Target: the polymerase beta nucleotidyltransferase domain-containing protein from the Bacteroidota/Chlorobiota group (possibly one domain of it).

Target sequence: MRKNNKIKTLGIDDFKLVAKIKKILNSQFKNSVEDIYCYGSRISKNNKDSDFDLVLVTTKNLDWKKEYQYSKIIIDLGIENNIVFDPQFISKADLKKFTFHPYIQEVISTGQVI

Starting minibinder sequence: MSPLEKALRRLKRELIKLMIYVRKNLDNPEEKKEFEEIFEPLWKPIFIKMRKSRFRYSPEELEEFEELIKELQ

Predicted complex (target, then binder):
């Protein structure tokens, strides 16, 4: 298994939609999103009715106003596609700092990065 | 996941599902806009509260919520 950016549990349409989210956010906010981890039951079970859990890894910590702006874009795009996105945000630095936190370990070990 | 995080995540999910239902099932643009204007003030405080990730909730907040869950049973 590669490492990795495997797409074995994420359908192609979901992959394209998350990639579109990353592109839109980086166009609007100066390349601020490095990676998006997709995790949770939508990945592990291929369950289209479950929430689409995301962790967005950003270049800098975002304050709550920026997180709200990013989340509104993500949620609105999800609504248009009948998807309940549940975005969370962490900076690259904090991702490394908290790498052994149980939540972060779950996201890294079970998730797919885009 | 703590019971508090689970409850807040569930609340957020249900609000988004309701917006999906409204956008699909209300054809009148004025009624859609009215619902969205009601939705925003409900959503924003929940988002601000939910912004604290699982690793950011204090032990006190988690303990308080767990006590409420026990009393509701």
């Amino acid at each position: 298994m590669r490492k990795n950016n495997k797409i074995k549990t994420l359908g192609i349409d979901d992959f394209k939609l998350v990639a579109k989210i990353k592109k839109i956010l980086n166009s609007q906010f100066k390349n601020s999103v490095e990676d998006i981890y997709c995790y949770g039951s939508r990945i592990s079970k291929n369950n289209k009715d479950s929430d689409f859990d995301l962790v967005l890894v950003t270049t800098k910590n975002l304050d709550w106003k920026k997180e709200y702006q990013y989340s509104k874009i993500i949620i609105d795009l999800g609504i248009e596609n009948n998807i309940v996105f549940d975005p969370q945000f962490i900076s690259k630095a904090d991702l490394k700092k908290f790498t052994f936190h149980p939540y972060i370990q779950e996201v890294i070990s079970t998730g797919q990065v885009i | 996941m703590s019971p508090l995080e689970k409850a807040l995540r569930r609340l957020k999910r249900e609000l988004i599902k309701l917006m999906i239902y409204v956008r699909k099932n209300l054809d009148n643009p004025e009624e859609k806009k009215e619902f969205e204007e009601i939705f925003e003030p409900l959503w924003k405080p929940i988002f601000i509260k939910m912004r604290k990730s699982r690793f950011r909730y204090s032990p006190e907040e988690l303990e308080e919520f767990e006590e409420l869950i026990k009393e509701l049973q």

All structures and binding changes here are computed predictions, not experimental observations.

## Candidate 1

Does L68E give better affinity than the reference, the best design so far (here the starting minibinder)?

Result: Yes, better predicted affinity. The starting binder cannot be placed reliably on the target, whereas this one can. Yet the new glutamate, in helix 3, makes no lasting contact with the target, so contacts do not explain the gain. Candidate 1 becomes the reference.

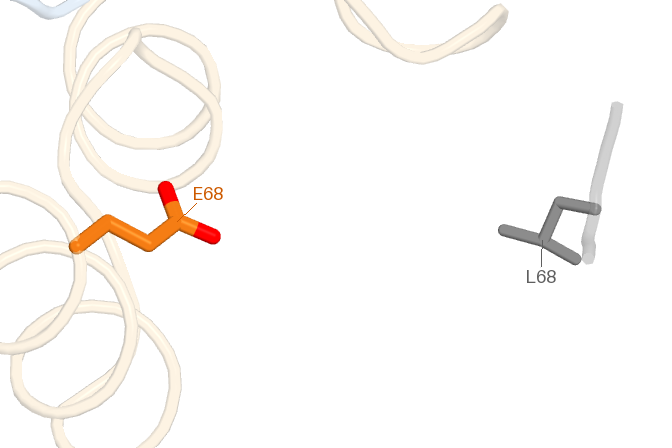
L68E, with the old side chain gray and the new one orange; target residues, blue in the close-ups, are too distant to appear here. Only one of the repeated predictions is pictured each time, with dashes for its possible hydrogen bonds; the text follows the consensus of the predictions, so the two can differ.

## Candidate 2

Would R13E/F47Y/R54K be a step backward?

Result: Yes, predicted binding worsens, and the binding mode becomes uncertain. In the reference, helix 1's R13 forms a salt bridge with target D51. In helix 2, F47 rests against target E67, Y68 and S71, and R54 grazes target Q88. Placing glutamate near an aspartate could cause repulsion, but no mutation is isolated. None is kept.

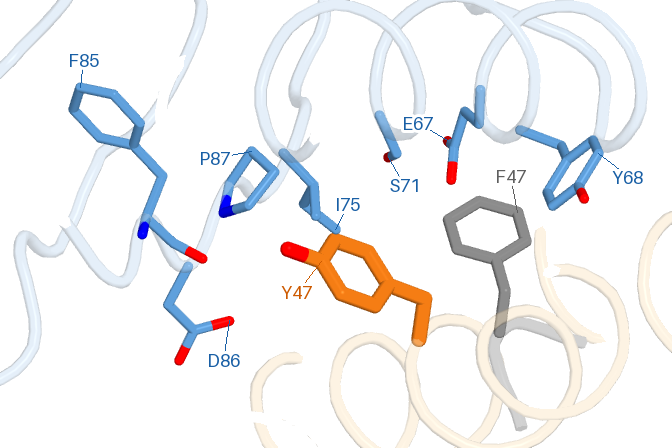
F47Y overlaid on the earlier pose, near target E67, Y68 and S71.

## Candidate 3

Is the I20V/W43F variant a stronger or weaker binder than the reference?

Result: Stronger, by prediction. Valine in helix 1 keeps isoleucine's contact with target I79 but loses target N82. In helix 2, tryptophan lay against target K72, while phenylalanine meets target Y68. The binder shifts, its M1, R9 and K12 gaining contacts as R13, I16 and M19 lose some. The smaller side chains may allow a better fit, though neither can be credited alone. Both are carried forward.

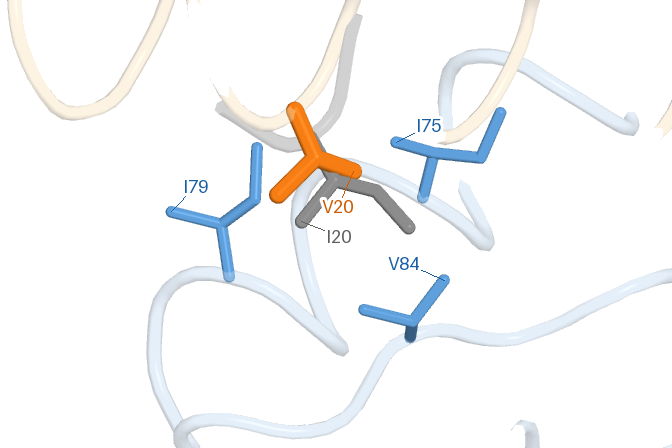
I20V beside target I75, I79 and V84, with the old binder overlaid on the new pose.

## Candidate 4

Does R23K improve affinity over the reference?

Result: Yes, computed affinity improves. Like arginine, lysine at this helix 1 position pairs its charge with target D76 and leans on target I79. Elsewhere, binder E36 gains contact with target Y68. The slimmer lysine may let neighbors settle, though its own contacts show no advantage. R23K joins the reference.

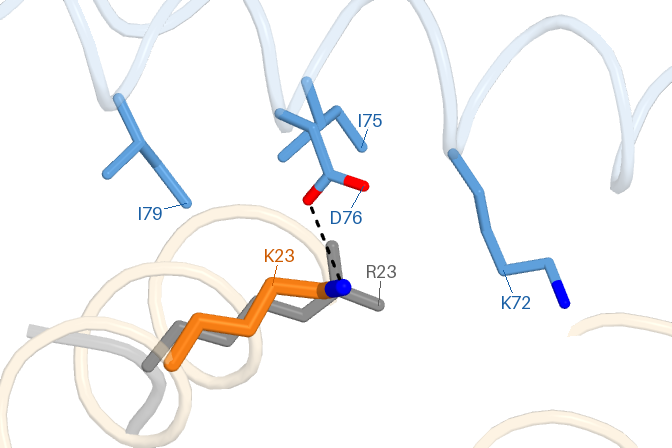
R23K with target K72, I75, D76 and I79.

## Candidate 5

Would F47M/I48A set the binder back?

Result: Yes, predicted binding worsens sharply. In helix 2, F47 nestles against target W64, E67 and Y68, and I48 also meets W64. Methionine only brushes W64 and E67, and alanine holds no consistent contact. Together they probably leave this aromatic patch poorly covered. The pair is dropped.

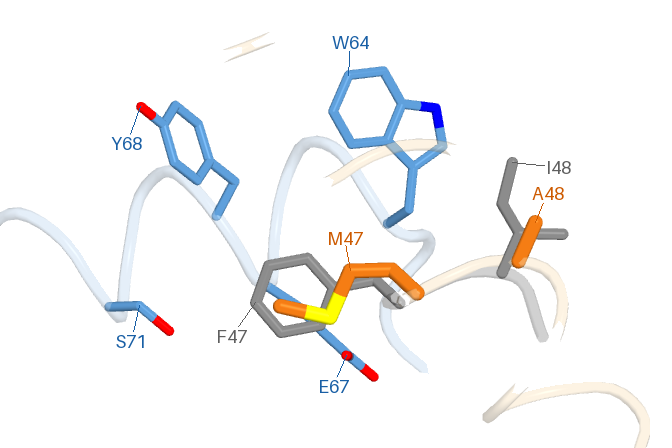
F47M/I48A facing target W64, E67, Y68 and S71.

## Candidate 6

Is K24I/F43P/Y57F stronger or weaker than the reference?

Result: Much weaker in the prediction, with no dependable placement. In the reference, K24 in helix 1 touches target I79, F43 in helix 2 touches target Y68, and loop residue Y57 touches target H101. Proline removes an aromatic ring and tends to disrupt helices, making it a plausible but unproven culprit. The reference stays.

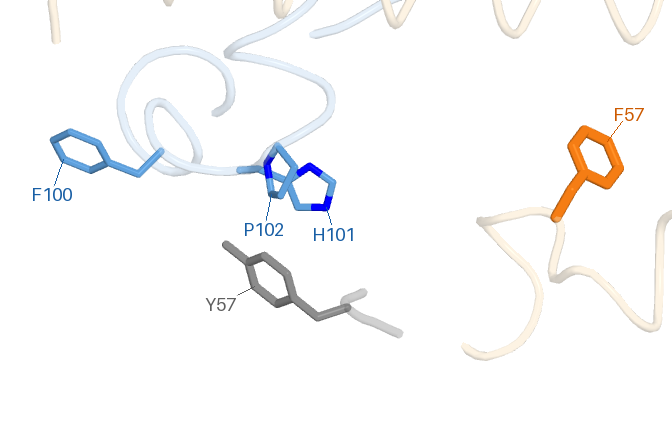
Y57F overlaid on the earlier pose, beside target F100, H101 and P102.

## Candidate 7

Does E36K/I48A give better affinity than the reference?

Result: No, far poorer predicted affinity. E36 in helix 2 hydrogen-bonds to target Y68 and forms a salt bridge with target K72. Lysine instead brings a positive charge close to K72, which probably repels it, although binder E40 takes over the salt bridge. A48 still reaches target W64, but may share the blame. Neither mutation is kept.

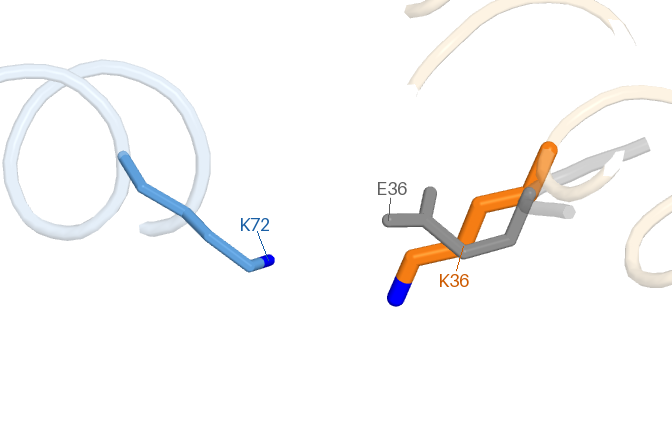
E36K near target K72, with the old binder overlaid on the new pose.

## Candidate 8

Would F39H be a step backward?

Result: Yes, a large one by prediction, and the binder's position becomes uncertain. F39 in helix 2 only skims target Y68, too little contact to explain the loss. The more polar histidine might unsettle the binder's own helical packing. Phenylalanine stays.

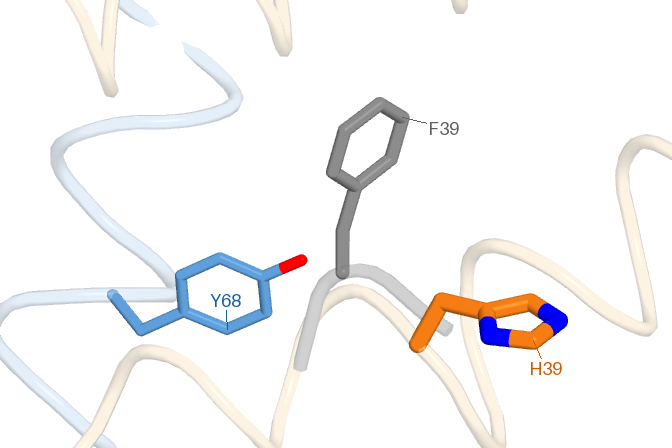
F39H overlaid on the earlier pose, next to target Y68.

## Candidate 9

Is I16T/F65I/L72M a stronger or weaker binder than the reference?

Result: Stronger, as modelled. In helix 1, threonine retains isoleucine's contact with target I75 but gives up target D86, while binder R9 leaves target Y103 for salt bridges with target D53 and D86. In helix 3, position 65 trades a glancing touch on target F100 for contact with target N61, and the previously unengaged position 72 reaches target K60. Binder R54's backbone also gains a hydrogen bond to target H101.

Better charge pairing and a better seated helix 3 could both contribute. All three mutations enter the reference, their separate effects unknown.

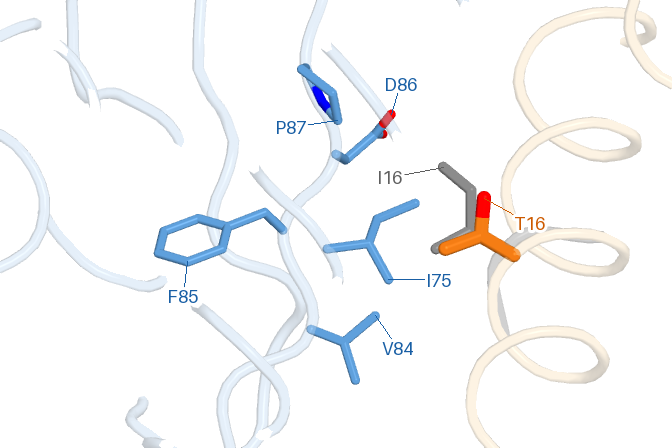
I16T among target I75, V84, F85, D86 and P87.

## Candidate 10

Does K24Q/K44L improve on the reference's affinity?

Result: No, predicted affinity is far poorer, and no reliable complex emerges. K24 in helix 1 lies against target I79, and K44 in helix 2 against target W64. Lysine's long hydrocarbon stem can cover such surfaces while its charged tip stays in water. Either replacement might disturb that arrangement, and both are discarded.

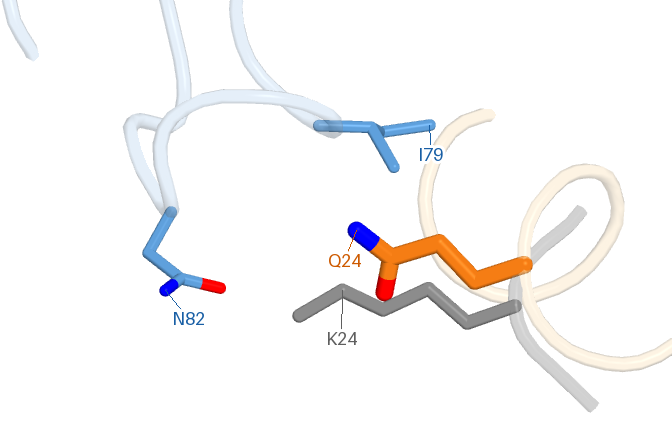
K24Q overlaid on the earlier pose, near target I79 and N82.

## Candidate 11

Would I48A/R56P be a step backward?

Result: Yes, computed binding worsens greatly. Position 48 loses hold of target W64. In the loop after helix 2, R56 had grazed target F98, whereas proline sits against target H101. The binder shifts, and its M1, K24 and R51 lose contacts. A stiffer loop and reduced cover for W64 may both matter. The reference is unchanged.

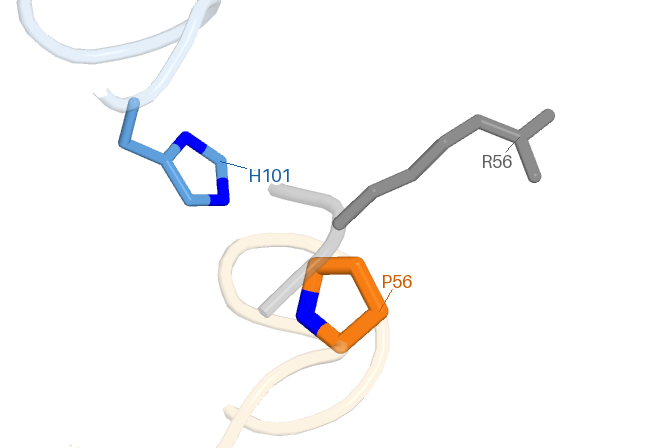
R56P beside target H101, with the old binder overlaid on the new pose.

## Candidate 12

Is V20I/K44L/I69Y stronger or weaker than the reference?

Result: Weaker, by prediction. I20 regains target N82 alongside I79, and position 44 moves from target W64 to target Y68. In helix 3, I69 had fitted against target N61, L62 and D63, but tyrosine only brushes W64, perhaps being too bulky for that loop. The binder shifts, and its R9 and K12 lose hydrogen bonds. All three mutations are dropped.

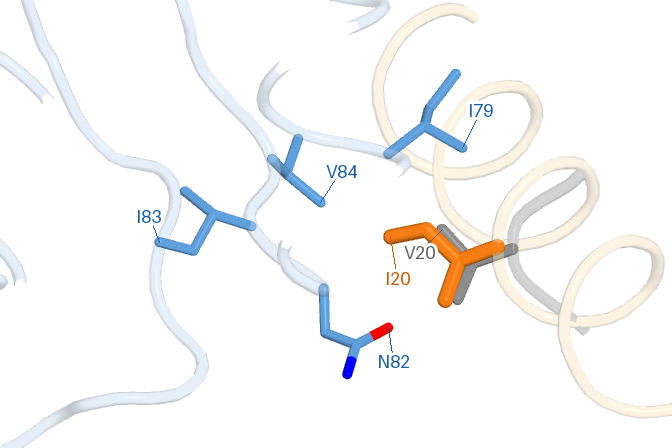
V20I near target I79, N82, I83 and V84, with the old binder overlaid on the new pose.

## Candidate 13

Does I48A alone give better affinity than the reference?

Result: No, poorer predicted affinity. Alanine still touches target W64, but offers less hydrophobic surface than isoleucine. Over in helix 1, binder R9 loses its links to target Y39, D53 and D86 and returns to target Y103. This suggests that bulk at position 48 helps seat the whole binder. Isoleucine stays.

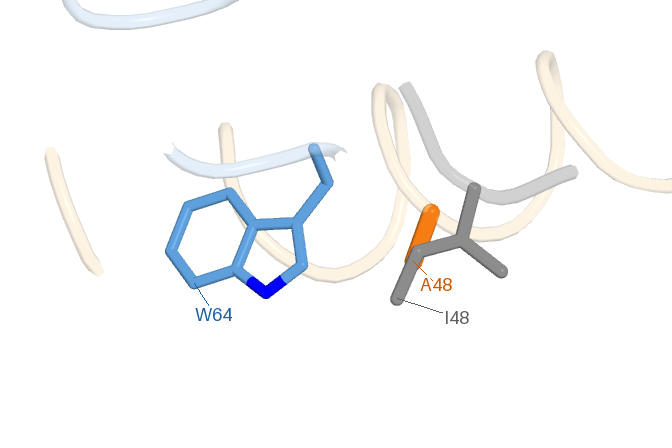
I48A against target W64.

## Candidate 14

Would K44L by itself set the binder back?

Result: Yes, predicted binding worsens sharply, leaving no trustworthy placement. Lysine's flexible chain may suit target W64 better than branched leucine does, and its charge could favor the aromatic ring. Leucine does allow a shifted complex in candidate 12, but it leaves W64 there. K44 is retained.

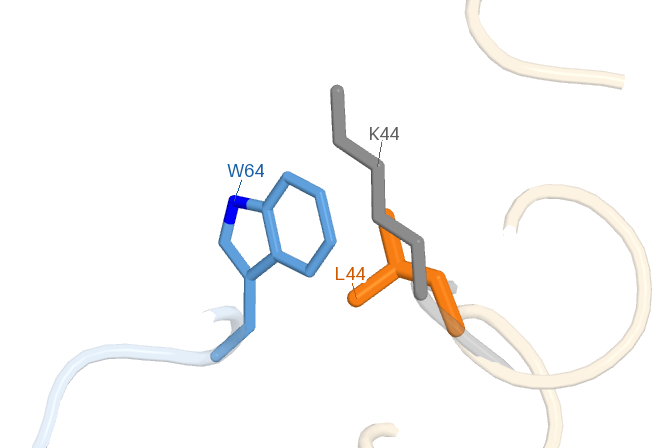
K44L beside target W64.

## Candidate 15

Is I38L/I48A/E63A a stronger or weaker binder than the reference?

Result: Weaker, as computed. Binder positions 38 (helix 2) and 63 (helix 3) have no persistent target contact before or after. A48 only just reaches target W64, and binder R9 again loses its salt bridges. The resemblance to I48A alone suggests that the other two mutations change little. None is adopted.

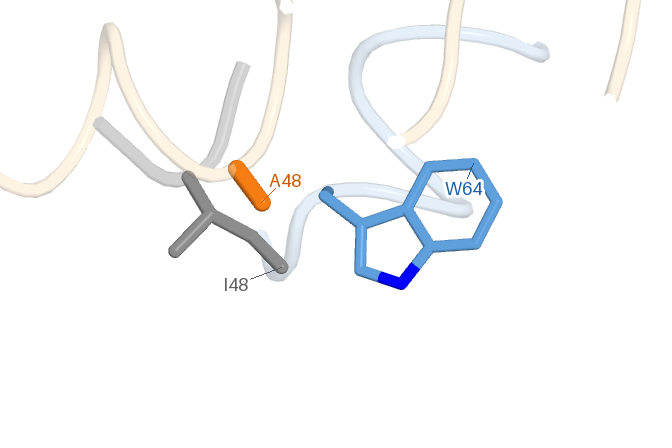
I48A next to target W64.

## Candidate 16

Does F47V/R51Y/Y57N give better affinity than the reference?

Result: No, far poorer predicted affinity. V47 keeps target W64 and E67 but loses target Y68. R51 in helix 2 had a salt bridge to target E67 and a hydrogen bond to target L62's backbone, whereas tyrosine merely grazes target N61. Y57 had hydrogen-bonded to target D94 and rested on target F98, and asparagine holds neither. With several anchors weakened together, blame cannot be divided. The reference stands.

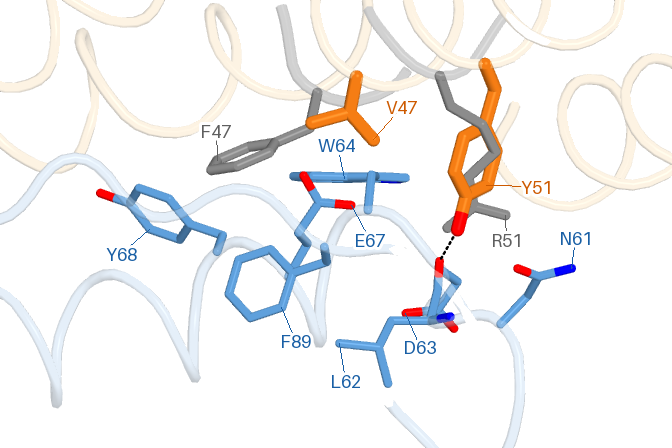
F47V/R51Y near target N61, L62, W64, E67 and Y68.

## Candidate 17

Would F47G/E61Y/E68L be a step backward?

Result: Yes, predicted binding is much worse, and the complex is no longer well defined. Glycine removes the ring that meets target W64, E67 and Y68. In helix 3, tyrosine cannot reproduce E61's salt bridge with target K97. Leucine's side chain cannot form the hydrogen bonds that binder E68 makes with target N61 in the current reference. Any of these could matter, and none is kept.

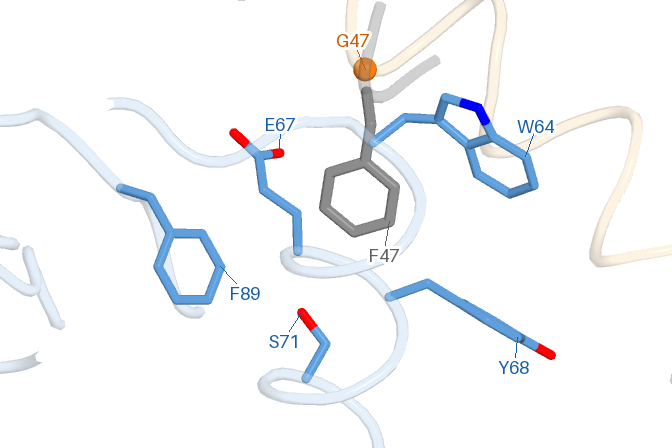
F47G overlaid on the earlier pose, facing target W64, E67 and Y68.

## Candidate 18

Is F47Q stronger or weaker than the reference?

Result: Much weaker, by prediction. Glutamine hydrogen-bonds to target E67 but gives up phenylalanine's contacts with target W64 and Y68. Binder I48 also loses W64, and binder F55 loses target D94. A polar link apparently cannot replace a broad nonpolar ring here, so F47 stays.

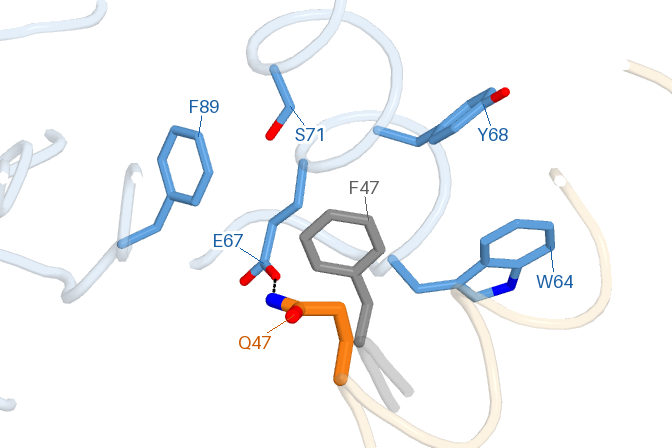
F47Q among target W64, E67, Y68, S71 and F89.

## What the predictions favor

The best design is candidate 9, carrying I16T/I20V/R23K/W43F/F65I/L68E/L72M. It is predicted to bind far better than the starting minibinder, with a confidently modelled interface.

Final sequence: MSPLEKALRRLKRELTKLMVYVKKNLDNPEEKKEFEEIFEPLFKPIFIKMRKSRFRYSPEELEEIEEEIKEMQ

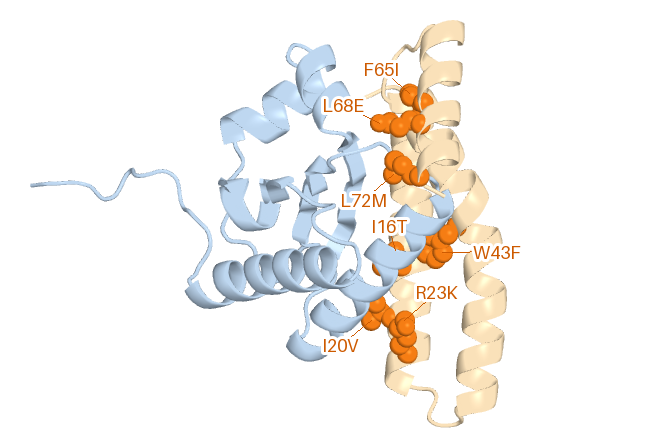
The final complex, with the target pale blue, the binder pale orange and side chains that differ from the start as orange spheres.

The predictions favor covering target W64 and Y68 from helix 2, with phenylalanine at binder positions 43 and 47, lysine at 44 and isoleucine at 48. Single mutations support F47, K44 and I48, along with the lightly engaged F39.

Along helix 1, they favor positive side chains facing the target's aspartates: R9 and R13 for D53 and D86, K12 for D86, and K23 for D76. The modestly sized T16 and V20 meet target I75 and I79.

Further along, binder R51 pairs with target E67, R54 hydrogen-bonds to target Q88 and F89, and aromatic F55 and Y57 cover the area around target D94 and F98. In helix 3, E61 pairs with target K97, while I65, E68, I69 and M72 line the target's K60–D63 loop. Most of these preferences rest on modelled contacts and combined mutations.

The predictions disfavor glutamine at binder position 47, alanine at 48, leucine at 44 and histidine at 39. With less certainty, they also argue against proline in helix 2, a bulky ring at 69, and like charges facing across the interface.